# Redesigning a nanobody against a tail assembly chaperone

Our target is a tail assembly chaperone from Sphingomonadales.

Target sequence: MDIGNLGKKIDLNPGTWIEDVPDMEGVRFLVRSTNFKPFKIASAGLARRSGKKLRTDAGVVNFAVTMGSALAEHILLDWDGVTENGKPLKYDAKKALALLTADDDFGIGDAYRRAVEWAGDQVAERIAETAEEAAGN

Starting nanobody, numbered sequentially along the chain: QVQLQESGGGLVQAGGSLRLSCKASGIIFSESIMTWYRQAPGKERELVALITSKGLETTVDSVKGRFTISRDNVQNTVYLEMNNLKPEDTAVYYCNALDRESFDSYWGQGTQVTVSS

Predicted starting complex, target first:
Amino acid sequence: MDIGNLGKKIDLNPGTWIEDVPDMEGVRFLVRSTNFKPFKIASAGLARRSGKKLRTDAGVVNFAVTMGSALAEHILLDWDGVTENGKPLKYDAKKALALLTADDDFGIGDAYRRAVEWAGDQVAERIAETAEEAAGN
Amino acid sequence: QVQLQESGGGLVQAGGSLRLSCKASGIIFSESIMTWYRQAPGKERELVALITSKGLETTVDSVKGRFTISRDNVQNTVYLEMNNLKPEDTAVYYCNALDRESFDSYWGQGTQVTVSS
């Protein structure tokens, strides 16, 4: 145990690097599983409310804020191969939050929300496959 | 009962500053996502700034470097510090709370900001 880490938060859920992201050549994401309980809790209201949802001035924006912030807080931990203006863009949590919460139907924010969620689903699938193999299925 | 109370709006000259406040009650504020929106006459309401329950924040490009969002979880209050104000910033500013416990979103009444040239 490193005494120098007293008072620092220890990340017990370090995530998995996911490569070969569809439509994002050369990009990889460090992500937690979409079954990670804090993410499930943070995003549960979207599923519960979808059948009663009325479009408001902030309708689509509410989805981007809700899903985007849940992904930014709980799923996406790092990236590699992302570029801005042709130059590598180093991962930054504030930049990721801005990107993932952008209200831009069919834009880059929507693309990144879908890609990060997809990546987290790949982690969930790998965990399920490993558990199935261990049980002798 | 959830209540959001905005304050701090007013008339200010271009280049001036204002600090908006939004005090929340009836929610677990420390677990909520707080946002500021604005709506100019004849325009759609638009996101200005967002701060997560863990204090991670962002602002839209048009106000980046001029506006800062912050929160005080002891006073259950979110702030929007607005500096170097421009006539284009004239709008009604709305506070929104996303309560993760109820999964409902709540709006304040809005506060008018008017920036004269």

Every structure and outcome here is computed rather than measured, so experiments might tell a different story.

## Glutamate 57 to aspartate, aspartate 104 to threonine

For this first variant, predicted affinity rises over that of the starting nanobody. In CDR2, the shorter Asp57 keeps the salt bridge to target Lys94 but gives up packing against it. In CDR3, Asp104 only grazes target Arg49, whereas Thr104 rests on target Ala58. Either substitution could be responsible, and we carry both forward as our working design.

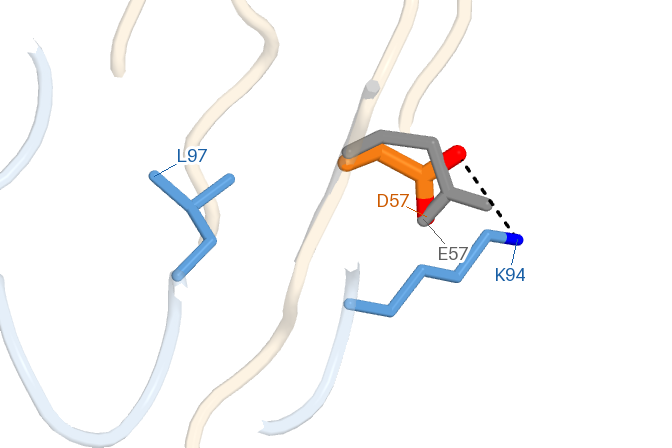
Glutamate 57 to aspartate, with the old side chain gray, the new one orange, and target Lys94 and Leu97 blue. The close-ups each come from a single predicted structure, whose polar contacts are dashed; the text counts only contacts that most of the models share.

## Serine 102 to aspartate, phenylalanine 103 to leucine

Carrying these CDR3 substitutions, the nanobody is greatly improved in predicted binding. Phe103 lies against target Ala42, Ser43, Gly45, Leu46 and Thr66. Leu103 keeps the last two, adds Arg49 and makes a backbone hydrogen bond to Asn62. Position 102 goes from no stable contact to brushing target Arg49.

The pose also moves. Binder Ile33 meets target Val65, binder Lys54 meets Glu73, and binder Thr58 hydrogen-bonds to the backbone of Lys94, while binder Tyr37 and Leu98 each lose a contact. Perhaps the smaller leucine permits this reseating, though we cannot separate the two substitutions. We keep both.

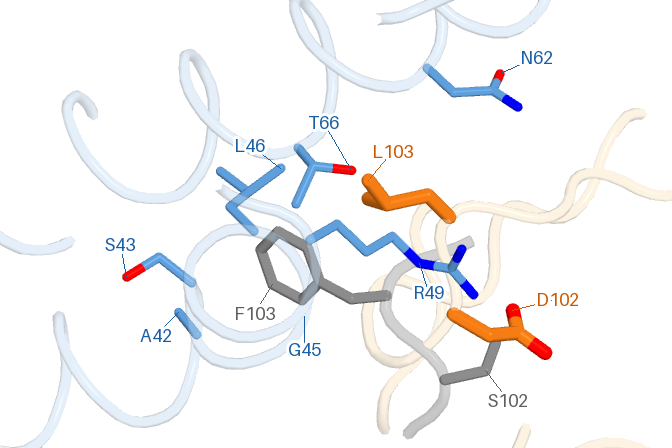
Phenylalanine 103 to leucine and serine 102 to aspartate, with target Leu46, Arg49, Asn62 and Thr66.

## Serine 53 to arginine, aspartate 102 to glutamate, leucine 103 to isoleucine

In this variant, modelled recognition of the target is far poorer, and no reliable pose emerges. Binder Ser53 and Asp102 only skim target Glu73 and Arg49, while Leu103 is well packed. Isoleucine branches closer to the backbone and may fit badly there, but either longer charged side chain could also interfere. The working design stands.

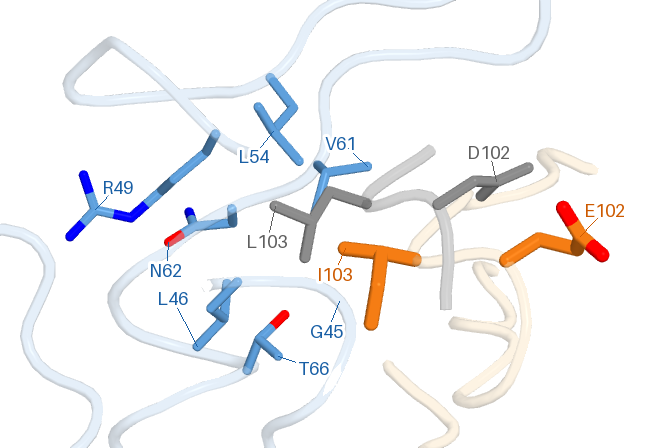
Leucine 103 to isoleucine and aspartate 102 to glutamate, with target Leu46, Arg49 and Thr66.

## Glycine 55 to asparagine, leucine 56 to arginine

With this CDR2 pair, the interface is expected to be far worse than the working design's. Gly55 lightly touches target Glu73, and Leu56 covers target Ala93 and Leu97. We have no trustworthy new pose, but putting a charge on that nonpolar patch could be costly, as could losing glycine's flexibility. We keep neither.

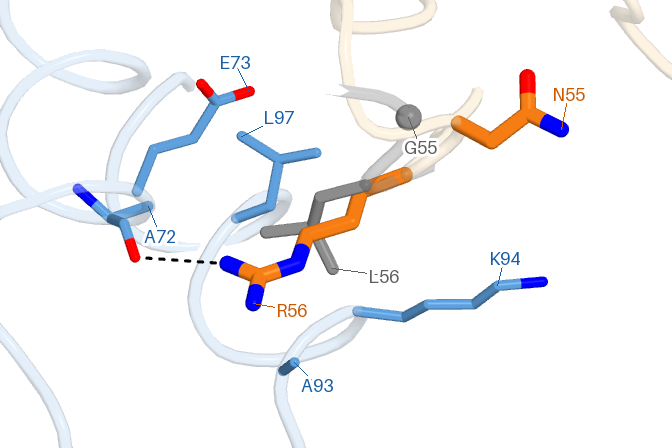
Leucine 56 to arginine and glycine 55 to asparagine, with target Glu73, Ala93 and Leu97.

## Leucine 50 to threonine, arginine 100 to leucine

Applied to our binder, these substitutions are predicted to be highly detrimental. In the working design, Leu50 of CDR2 packs against target Val65, Leu97 and Thr101, and Arg100 of CDR3 against target Ala42 and Thr66. The variant cannot be placed confidently. Both replacements are shorter and may fail to reach their partners, and we leave them behind.

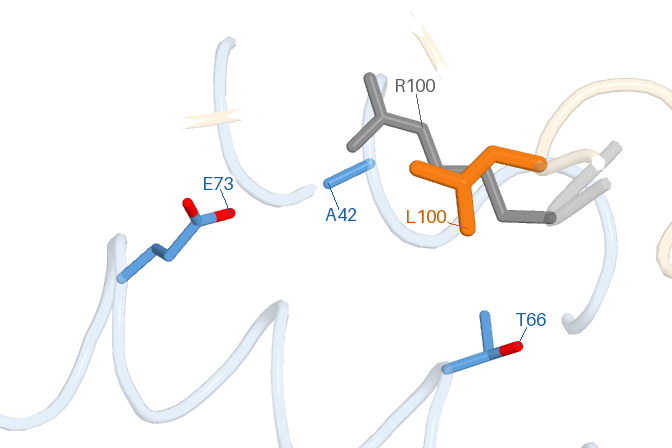
Arginine 100 to leucine, laid onto the earlier pose, with target Ala42, Thr66 and Glu73.

## Aspartate 102 to glutamate, leucine 103 to tyrosine

The prediction classes this variant as strongly affinity-reducing, with no dependable pose. A bulky tyrosine may not fit where Leu103 sits among target Leu46, Arg49 and Thr66. Notice, though, that Glu102, replacing an aspartate at the edge of target Arg49, also accompanies the isoleucine variant and could contribute to both losses. Neither substitution stays.

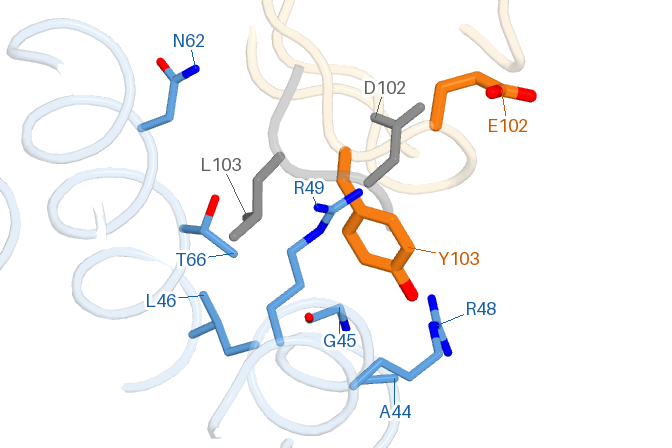
Leucine 103 to tyrosine and aspartate 102 to glutamate, laid onto the earlier pose, with target Leu46, Arg49 and Thr66.

## Leucine 50 to isoleucine, leucine 103 to histidine

For this variant, computed affinity falls far below the working design's. Ile50 retains target Thr101 but loses Val65 and Leu97. His103 leaves all of leucine's partners for target Ser43, Ala44 and Gly45. The pose shifts, costing binder Ile33 its packing and Thr58 its hydrogen bond. Leucine's shape plausibly matters at both sites, and we retain both leucines.

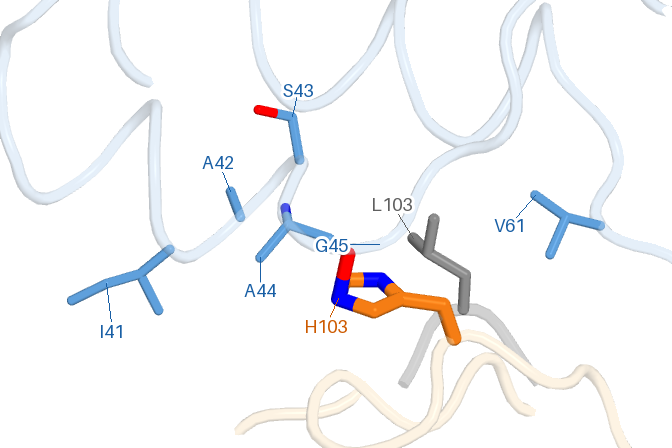
Leucine 103 to histidine, with the old binder laid onto the new pose beside target Ser43, Ala44 and Gly45.

## Serine 53 to threonine, aspartate 102 to serine, threonine 104 to aspartate

Carrying these three, the nanobody is improved in predicted binding. Positions 102 and 104 regain their starting residues and trade glancing contacts for target Lys53: Ser102 makes a backbone hydrogen bond to it, and Asp104 a salt bridge. Binder Thr53, like the serine, only grazes target Glu73, and binder Glu101 loses a backbone hydrogen bond to target Arg48.

Why would aspartate suit position 104 now? Possibly the shifted pose brings the lysine's positive charge within reach. All three substitutions enter the working design.

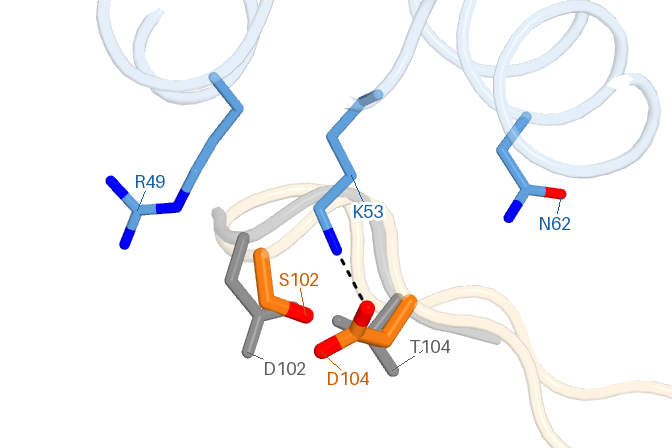
Aspartate 102 to serine and threonine 104 to aspartate, with target Arg49, Lys53 and Asn62.

## Arginine 100 to methionine, serine 105 to histidine

Here predicted recognition is much poorer. Position 100 moves from target Ala42 to Ala70, and His105 leans on target Val61 in place of serine's hydrogen bond to Asn62. The nanobody resettles and gains some contacts, but its Ile33, Leu50 and Thr52 each lose one. These CDR3 changes seem to unsettle the other loops too, and we drop them.

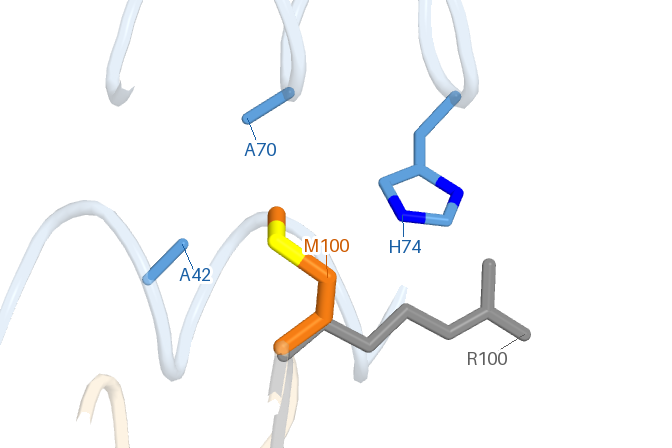
Arginine 100 to methionine, with the old binder laid onto the new pose beside target Ala42, Ala70 and His74.

## Leucine 50 to phenylalanine, leucine 56 to isoleucine

The modelled interface for this pair comes out far worse, without a credible pose. The two leucines share target Leu97, with Leu50 also reaching Val65 and Thr101, and Leu56 reaching Ala72, Glu73 and Ala93. Both replacements are hydrophobic, which suggests that this surface also selects for size and branching. The working design is unchanged.

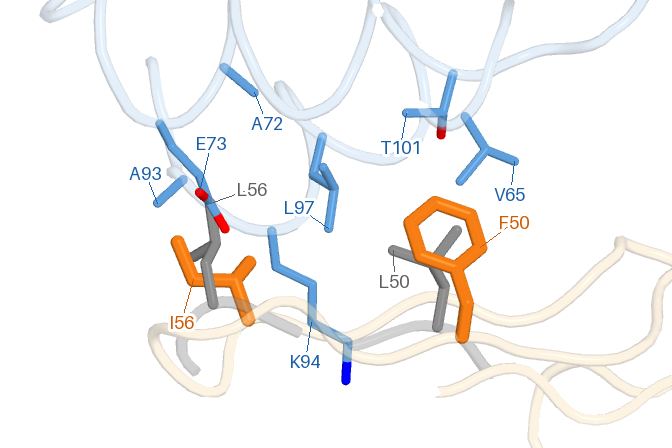
Leucine 56 to isoleucine and leucine 50 to phenylalanine, with target Val65, Ala93 and Leu97.

## Leucine 50 to valine, lysine 54 to aspartate, threonine 58 to tryptophan

Together, these are predicted to be very harmful to binding. Lacking a reliable pose, we can offer three suspects. Valine shortens Leu50's reach. Aspartate puts a negative charge where Lys54 lies against the acidic target Glu73. Tryptophan adds bulk and removes the hydroxyl where Thr58 nestles among target Lys94, Leu97 and Ala98. None goes forward.

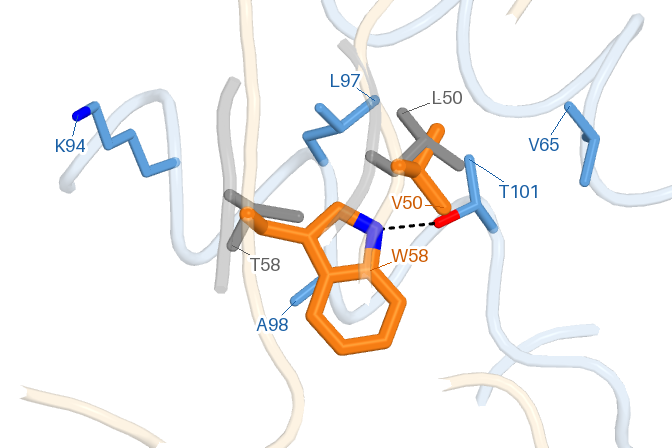
Threonine 58 to tryptophan and leucine 50 to valine, with target Val65, Lys94, Leu97 and Ala98.

## Aspartate 57 to serine, leucine 98 to serine

By prediction, this variant is sharply affinity-reducing. Ser57 cannot form aspartate's salt bridge to target Lys94. In CDR3, Ser98 merely brushes target Thr66, whereas leucine packs against Asn62 and Val65. Binder Thr58 also lets go of target Lys94, although binder Leu56 gains contact with it. Lost charge pairing and lost packing may both count, and we discard the pair.

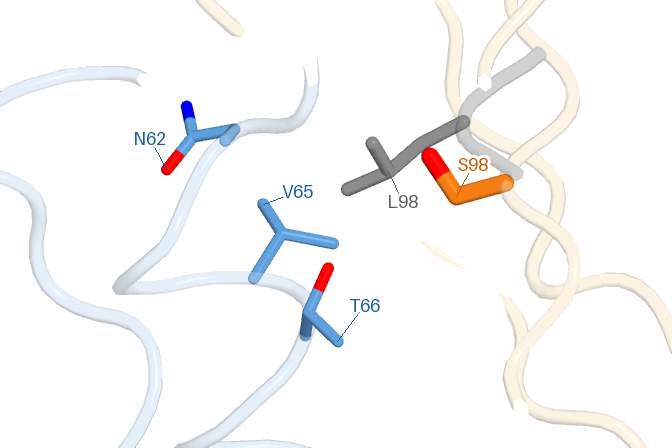
Leucine 98 to serine, with target Asn62, Val65 and Thr66.

## Aspartate 57 to isoleucine, leucine 103 to valine

Expected affinity falls steeply for this variant, and its placement is uncertain. Isoleucine has no charge to offer target Lys94, and valine may be too short to span target Leu46, Arg49, Lys53 and Thr66 as Leu103 does. We stay with the working design.

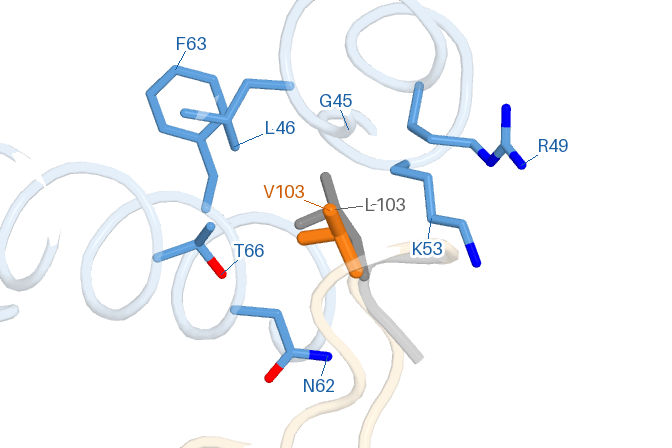
Leucine 103 to valine, laid onto the earlier pose, with target Leu46, Arg49, Lys53 and Thr66.

## Leucine 56 to glutamate, threonine 58 to serine

With these two, the nanobody is severely impaired in modelled binding, and no convincing pose appears. Glu56 would bring a negative charge to leucine's place beside target Glu73 and the nonpolar Ala93 and Leu97. Ser58 keeps a hydroxyl but lacks the methyl that probably helps threonine pack near target Leu97 and Ala98. We take neither.

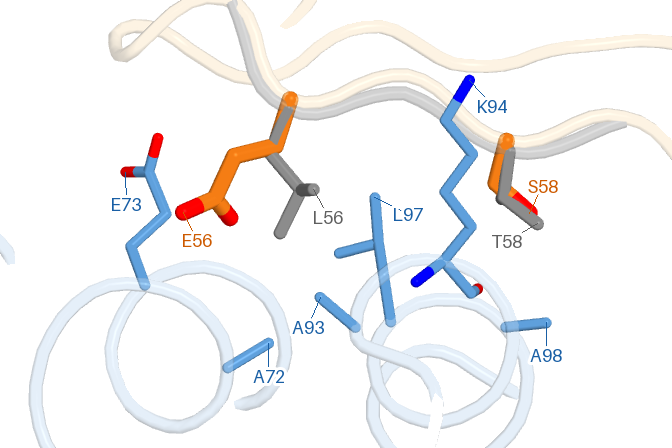
Leucine 56 to glutamate and threonine 58 to serine, laid onto the earlier pose, with target Glu73, Lys94 and Leu97.

## Threonine 53 to lysine, serine 105 to lysine

In this variant, predicted recognition is far poorer. Binder position 53 remains at the fringe near target Glu73, while Lys105 replaces serine's hydrogen bond to target Asn62 with packing. Binder Arg100 gains a hydrogen bond, but Glu101 loses its salt bridge to target Arg48, and Leu103 its packing against target Arg49. A disturbed CDR3 may explain the drop, and we set both lysines aside.

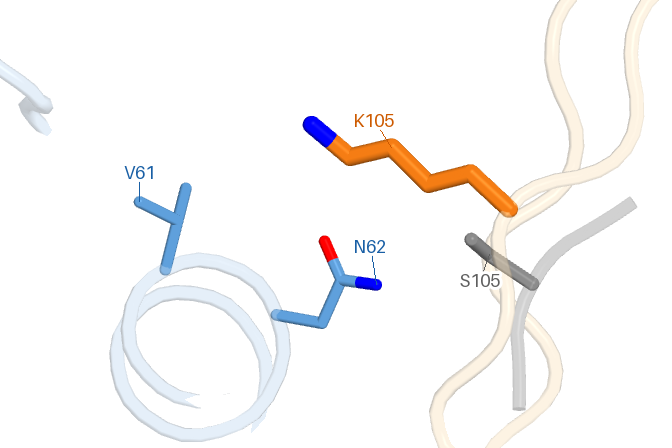
Serine 105 to lysine, with target Val61 and Asn62.

## What this target wants from a binder

The best design overall carries serine 53 to threonine, glutamate 57 to aspartate and phenylalanine 103 to leucine. It has a confidently modelled interface and is predicted to bind far better than the start.

Final sequence: QVQLQESGGGLVQAGGSLRLSCKASGIIFSESIMTWYRQAPGKERELVALITTKGLDTTVDSVKGRFTISRDNVQNTVYLEMNNLKPEDTAVYYCNALDRESLDSYWGQGTQVTVSS

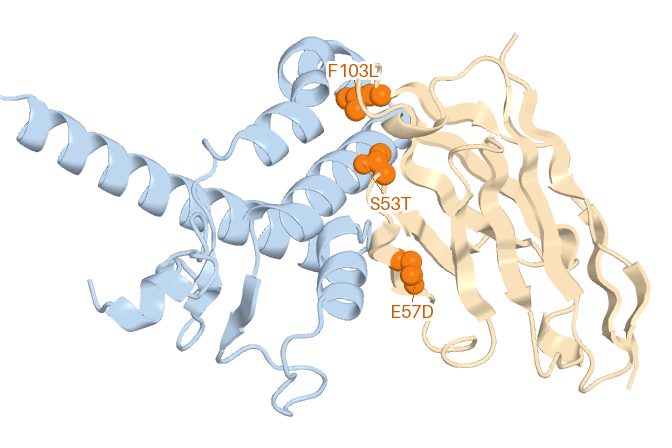
The whole final complex, with the target pale blue, the binder pale orange, and side chains that differ from the start as orange spheres.

Since no substitution is tested alone, our lessons about single positions are inferences. In CDR2, the predictions favor leucines at 50 and 56 and threonine at 58, gathered around target Leu97. Polar partners border that patch: binder Thr52 and Lys54 meet target Glu73, and an acidic residue at 57 pairs with target Lys94.

In CDR3, they favor leucine at 103 against target Leu46, Arg49 and Thr66, and leucine at 98, which joins binder Ile33 on target Val65. Binder Arg100 rests on target Ala42, the acidic Glu101 and Asp104 pair with target Arg48 and Lys53, and the small Ser105 hydrogen-bonds to target Asn62.

They disfavor variants that swap those leucines for polar, aromatic or beta-branched residues, remove the charge at 57 or 100, or enlarge the side chain at 53, 58 or 105.